Sequence changes in a minibinder against a 4'-phosphopantetheinyl transferase domain-containing protein

The target was a 4'-phosphopantetheinyl transferase domain-containing protein from Agaricomycetes.

Target sequence: MGVLGIGIDLLHIPRFRAVLARRGPTKMVQRILTAKERDEYLTLREDAHRLRFLGVRWAVKEAAYKALYPSFRLTWKDLSFTREGASPKPILNLESPTPGNPHLKMHASVSHDGEYIIAQVLAEHLP

Starting binder sequence: RSRLERLFEENPFAARAVIRALAYRVALDGDGDIDPADAAAIDRLFDRFLDTPPGEEPEDDEDIIAFLNR

All structures and outcomes described here were predicted by computation, and none was measured in a laboratory.

Carrying F to H at position 13 and Y to R at position 24, the first mutant was predicted to bind more weakly than the starting design, which remained the current lead. In the binder's second helix, F13 had rested against target K66 and Y69, and Y24 against target R15 and V19. The mutant could not be placed reliably. Both changes made these contact residues more polar, and an arginine may also have been repelled by target R15.

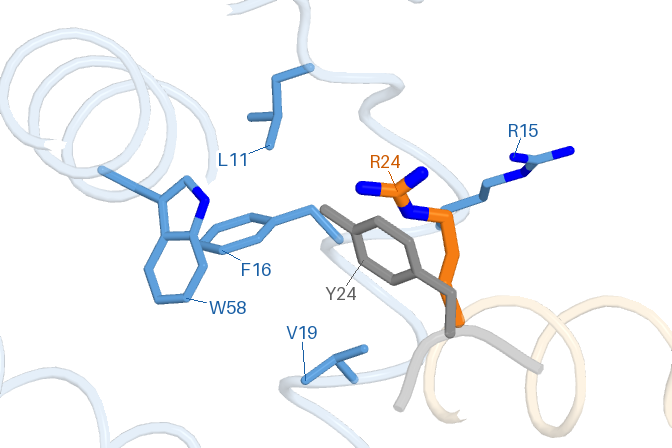
Y to R at position 24, overlaid on the earlier design's pose, with the old side chain in gray, the new one in orange and target L11, R15, F16, V19 and W58 in blue. Dashes in these pictures mark polar contacts in a single prediction; the discussion ignores those that don't recur across predictions.

The mutant with R to Q at position 16 and A to G at position 23 was a weaker predicted binder than the current lead. Binder R16 had formed a salt bridge with target E62 and lain against Y65, while binder A23 had only grazed target V19. No dependable binding pose emerged. Glutamine cannot preserve the charge pair and glycine tends to destabilize helices, so either change could have contributed.

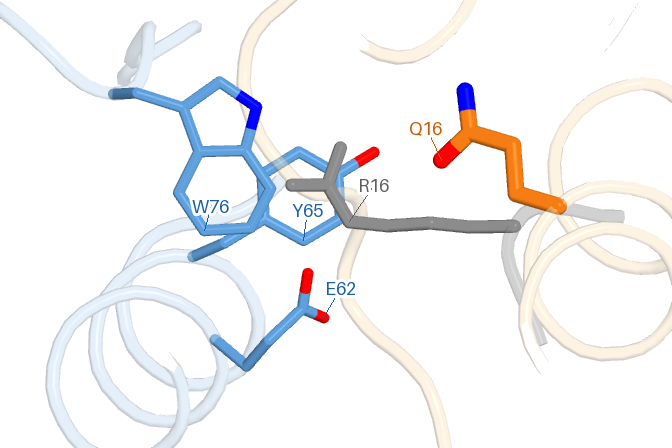
R to Q at position 16, overlaid on the earlier design's pose, with target E62, Y65 and W76.

For A to Q at position 27 with P to A at position 54, the prediction was weaker binding. Binder A27 had sat against target A18 and V19, and the loop residue P54 against target Y65, L74 and T75. The mutant's placement was uncertain. Glutamine may have been too large for its site, or alanine too small to cover the surface that proline had.

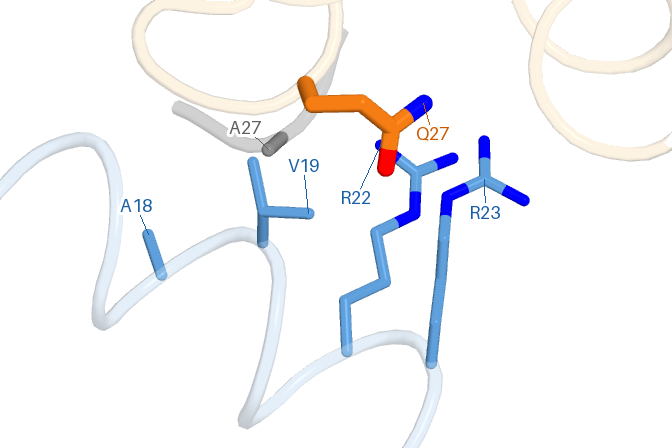
A to Q at position 27, with target A18, V19, R22 and R23.

Introducing G to E at position 30 and P to M at position 54 increased the predicted affinity, and this mutant became the current lead. Position 30 had no persistent target contact before or after. Binder M54 kept proline's contacts with target Y65 and L74, exchanged T75 for K61 and W76, and formed a hydrogen bond between its backbone and that of L74. Methionine offers a longer hydrophobic side chain and the backbone NH that proline lacks, a plausible source of the gain, although neither change was tested alone. Elsewhere, binder F13 gained contact with target Y65, and binder L28 lost contact with target R15.

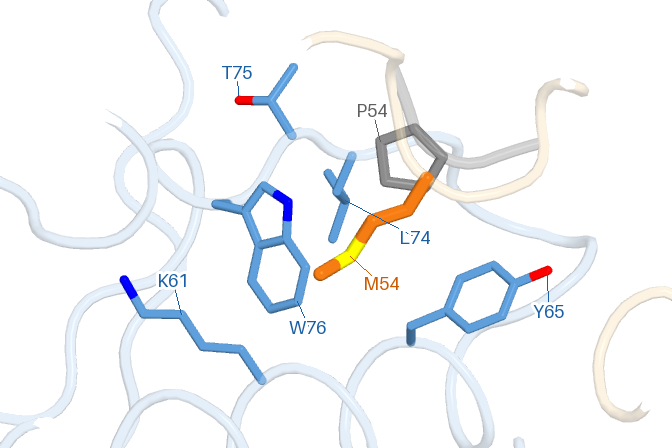
P to M at position 54, with target K61, Y65, L74, T75 and W76.

With L to F at position 28 and F to W at position 46, the binder was expected to be far weaker than the current lead. Binder L28 had touched target A18, while F46, in the third helix, had nestled among target V19, R23, M28 and W58. The modelled complex was unreliable. Both replacements added bulk, suggesting that at least one of these sites had little room to spare.

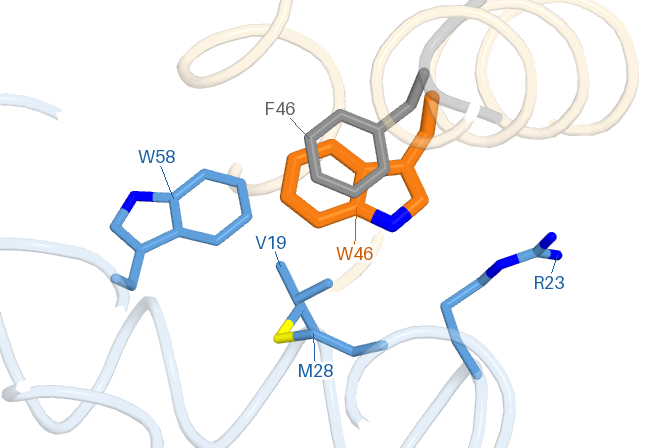
F to W at position 46, with target V19, R23, M28 and W58.

The mutant combining Y to E at position 24 and D to W at position 43 was a stronger predicted binder and became the current lead. Binder E24 lay against target R15 and V19, as tyrosine had. Binder D43 had formed salt bridges with target R22 and R23, whereas W43 packed against both arginines and reached V19. A broad aromatic ring can suit arginine side chains, and E24 may have complemented the charge of target R15, so either change could have helped. Among other shifts, binder V26 gained a backbone hydrogen bond to target R22, and binder R20 lost its salt bridge with target E62.

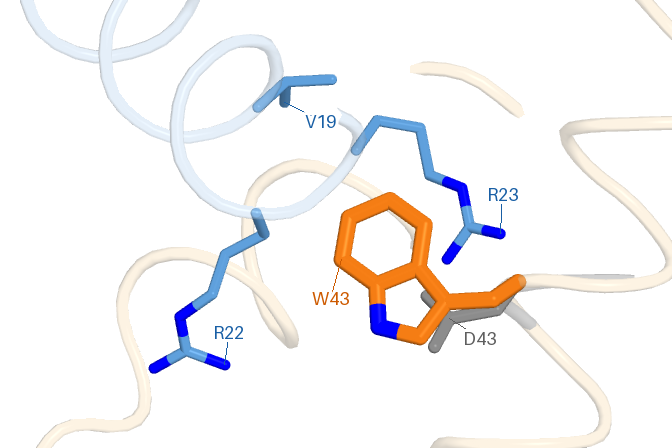
D to W at position 43, with target V19, R22 and R23.

For V to Y at position 18 with E to Y at position 24, the prediction was stronger binding, and both changes passed into the current lead. Position 18 had no lasting target contact with either side chain. The restored Y24 met the same target residues as glutamate, R15 and V19, while binder L28 lost a recently regained contact with target R15. These contacts did not explain the gain, but the result suggested that a negative charge at position 24 was dispensable.

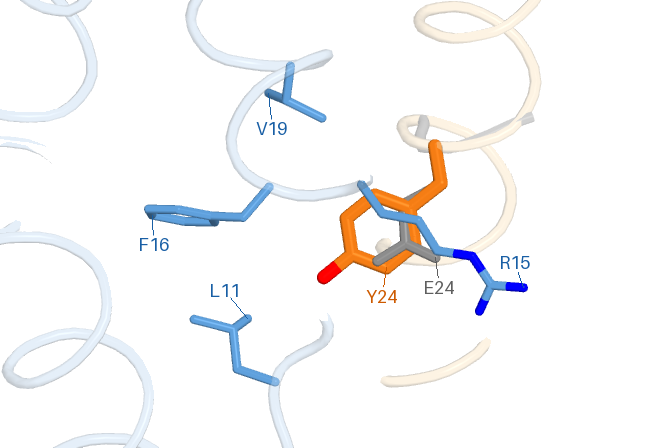
E to Y at position 24, with target L11, R15, F16 and V19.

Introducing P to V at position 12 and E to Q at position 30 left the predicted affinity about the same, and the current lead was kept. Binder V12 leaned on target Y69 just as proline had, and position 30 still had no stable partner on the target. Either small nonpolar residue appeared adequate beside Y69.

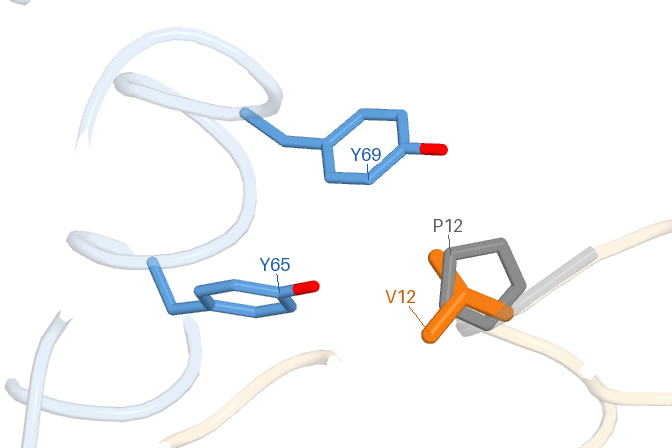
P to V at position 12, with target Y65 and Y69.

Carrying R to A at position 16 and D to I at position 47, the binder was predicted to be far weaker than the current lead. Binder R16 had paired with target E62 and contacted Y65, and binder D47 had formed salt bridges with target R23 and R31. No trustworthy pose was found for the mutant. Removing complementary charges from two helices at once probably accounted for the drop, in unknown shares.

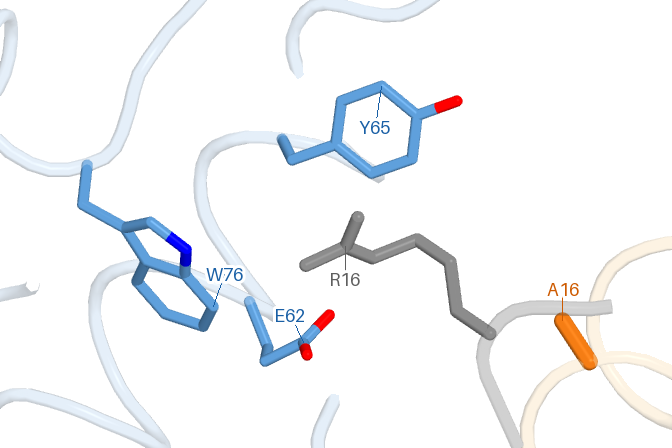
R to A at position 16, overlaid on the earlier design's pose, with target E62, Y65 and W76.

The mutant with V to R at position 26 and L to Y at position 28 was a far weaker predicted binder than the current lead. Binder V26 had only brushed target R22, and R26 put a second positive charge beside it. Binder Y28 kept leucine's contact with target A18, added R15 and formed a hydrogen bond to the backbone of P14. Charge repulsion may have outweighed these additions, although the tyrosine could have carried a cost of its own.

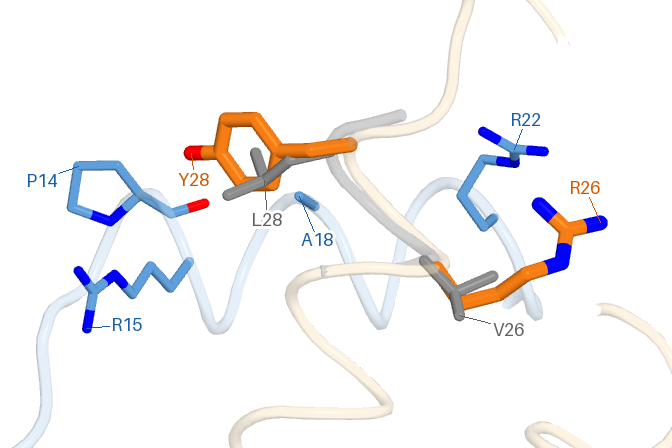
L to Y at position 28 and V to R at position 26, with target P14, R15, A18 and R22.

For A to Y at position 27 with L to M at position 28, the computed outcome was far weaker binding. Binder A27 had fitted against target A18 and V19, with its backbone hydrogen-bonded to R22, and binder L28 had also touched target A18. The mutant had no well-defined position on the target. As with the earlier glutamine, crowding at position 27 was a reasonable inference, but again a second change was present.

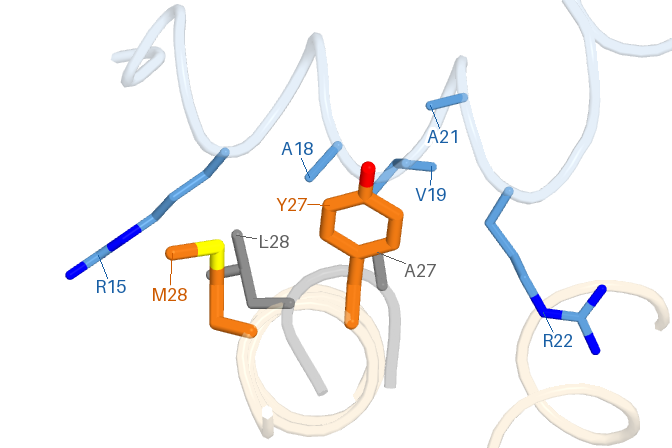
A to Y at position 27 and L to M at position 28, with target R15, A18, V19, A21 and R22.

Introducing A to G at position 27 and F to H at position 46 greatly decreased the predicted affinity. Binder G27 only skimmed alanine's target partners, A18, V19 and R22. Where binder F46 had packed against target V19, M28 and W58, H46 made only marginal contact with those residues and R23. Binder R20 also lost a hydrogen bond to the backbone of target L10, though binder F49 gained contact with target W76. The smaller, less hydrophobic replacements probably left this nonpolar surface poorly covered.

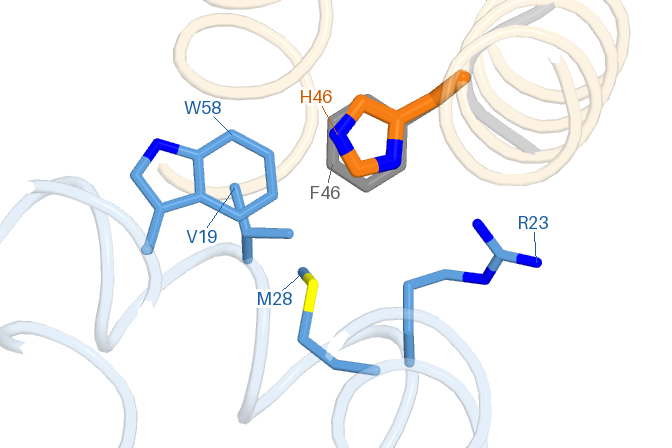
F to H at position 46, with target V19, R23, M28 and W58.

With E to L at position 57 and I to R at position 65, the binder was predicted to be stronger, and it became the current lead. Neither position 57, in a loop, nor position 65, in the fourth helix, engaged the target consistently before or after. The only difference in contacts was the loss of the hydrogen bond from binder R20 to the backbone of target L10, which left the improvement unexplained.

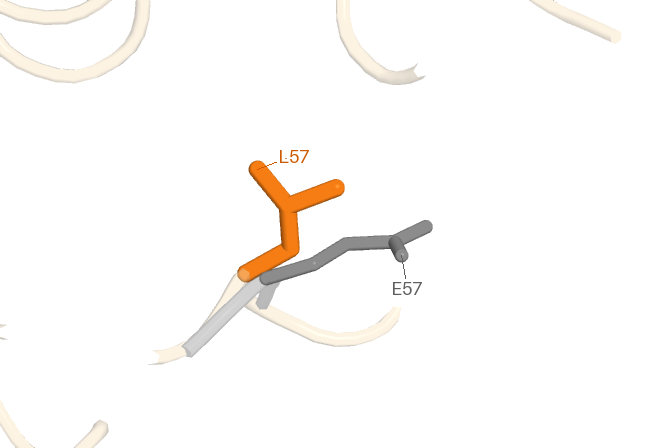
E to L at position 57, with no target residue near enough to be drawn.

The mutant with F to M at position 8 and N to D at position 11 was a weaker predicted binder than the current lead. Neither position held a steady target contact in either form. Binder F49 gained contact with target W76 and binder M54 with target K61, which did not account for the decline. An effect on the binder's own fold was possible.

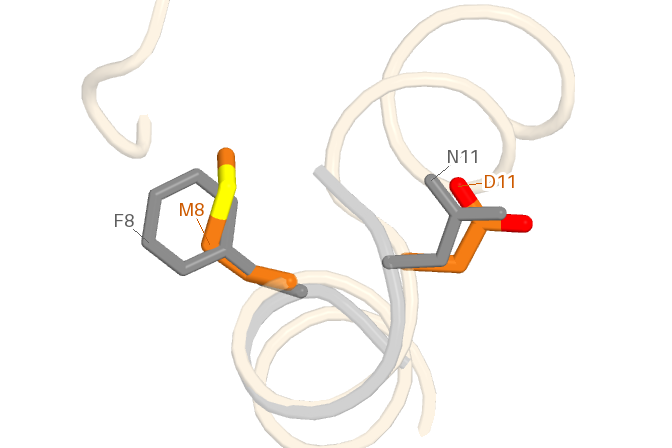
F to M at position 8 and N to D at position 11, with no target residue near enough to be drawn.

For R to M at position 1 with N to D at position 11, predicted binding was about the same, and the current lead was retained. None of the old or new residues contacted the target persistently. Because D11 was tolerated here, the change at position 8 was the likelier cause of the preceding decline, perhaps through poorer packing of the binder's first helix.

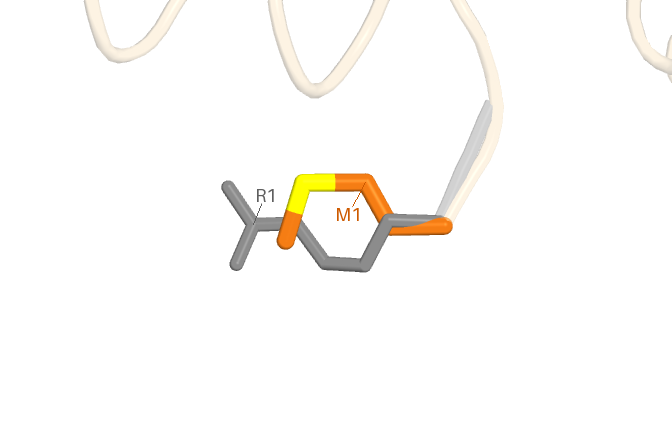
R to M at position 1, with no target residue near enough to be drawn.

Introducing D to S at position 29 and E to P at position 56 sharply decreased the computed affinity. Binder S29 preserved the backbone hydrogen bond to target R22, but P56 had nothing to replace the salt bridge between binder E56 and target R73. Binder R20 and M54 both lost their interactions with target E62, while binder F49 gained contact with target W76. The missing charge pair or a loop constrained by proline may have been responsible, although a contribution from S29 could not be excluded.

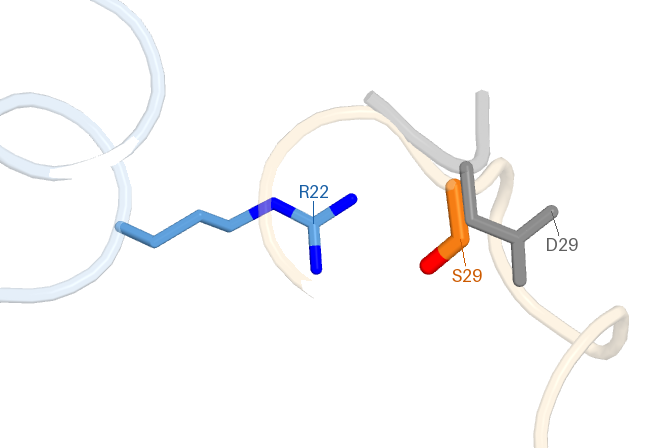
D to S at position 29, with target R22.

Carrying A to D at position 21 and I to L at position 34, the binder was predicted to bind much like the current lead, and neither change was kept. Binder A21 had made no regular target contact, and D21 only just reached target R15, perhaps too loosely for the opposite charges to matter. Position 34 stayed out of the interface. Binder R20 regained its hydrogen bond to the backbone of target L10, without evident benefit.

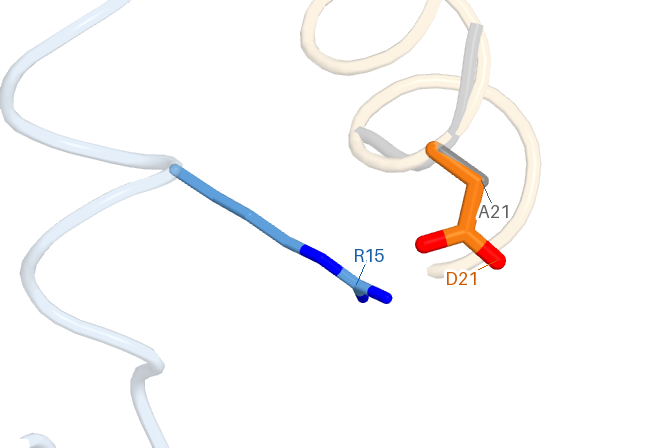
A to D at position 21, with target R15.

The mutant with R to V at position 16 and L to A at position 28 was a far weaker predicted binder than the current lead. Binder V16 scarcely reached target E62, losing both arginine's salt bridge and its packing against Y65. Binder A28 gave up target A18 for a glancing contact with R22. Binder M54 also lost contact with target E62, while binder F49 gained target W76. Both shortened side chains probably left useful interactions unmade.

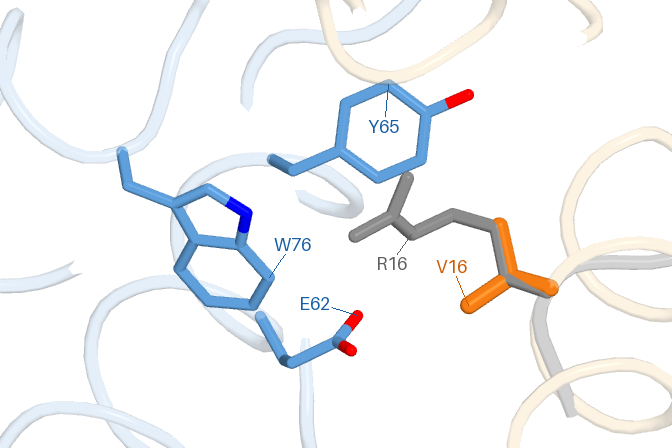
R to V at position 16, with target E62, Y65 and W76.

The best design overall carried V to Y at position 18, G to E at position 30, D to W at position 43, P to M at position 54, E to L at position 57 and I to R at position 65. It was predicted to bind far better than the starting design, with a confidently modelled interface.

Final binder sequence: RSRLERLFEENPFAARAYIRALAYRVALDEDGDIDPADAAAIWRLFDRFLDTPMGELPEDDEDIRAFLNR

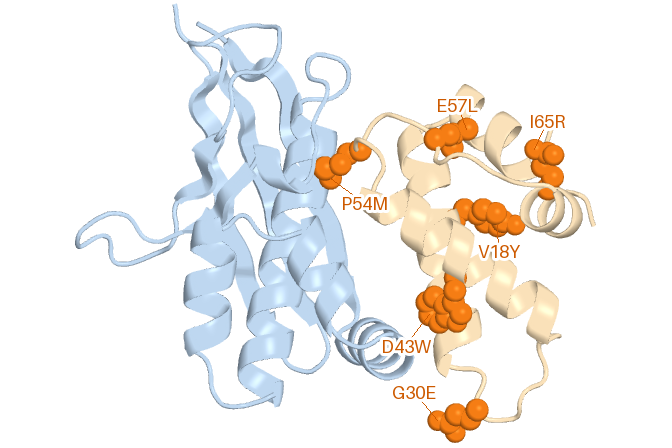
The whole final complex, with the target in pale blue, the binder in pale orange and the side chains that differ from the start as orange spheres.

Taken together, the predictions favored closely fitted nonpolar side chains over target A18, V19, M28 and W58. The binder supplied a small alanine at position 27, phenylalanines at 46 and 49, and leucines at 28 and 50, flanked by Y24 and by W43 lying against target R22 and R23. Around target Y65, Y69 and L74, the favored design placed an aromatic residue at position 13, a small nonpolar one at 12 and a long, flexible methionine at 54. Complementary charges surrounded this packing: binder R16 paired with target E62, binder R20 with target D9 and E62, binder D47 with target R23, binder D51 with target K27 and R31, and binder E56 with target R73. The binder's backbone at positions 26, 27 and 29 formed hydrogen bonds with target R22.

The predictions disfavored mutants that replaced binder R16, removed the acids at 47 or 56, put a positive charge beside target R15 or R22, or made positions 27 and 46 either larger or smaller. Every mutant that replaced binder L28 also fared far worse. Because changes always came in pairs, and some gains had no explanation in the contacts, each preference at a single position remained an inference.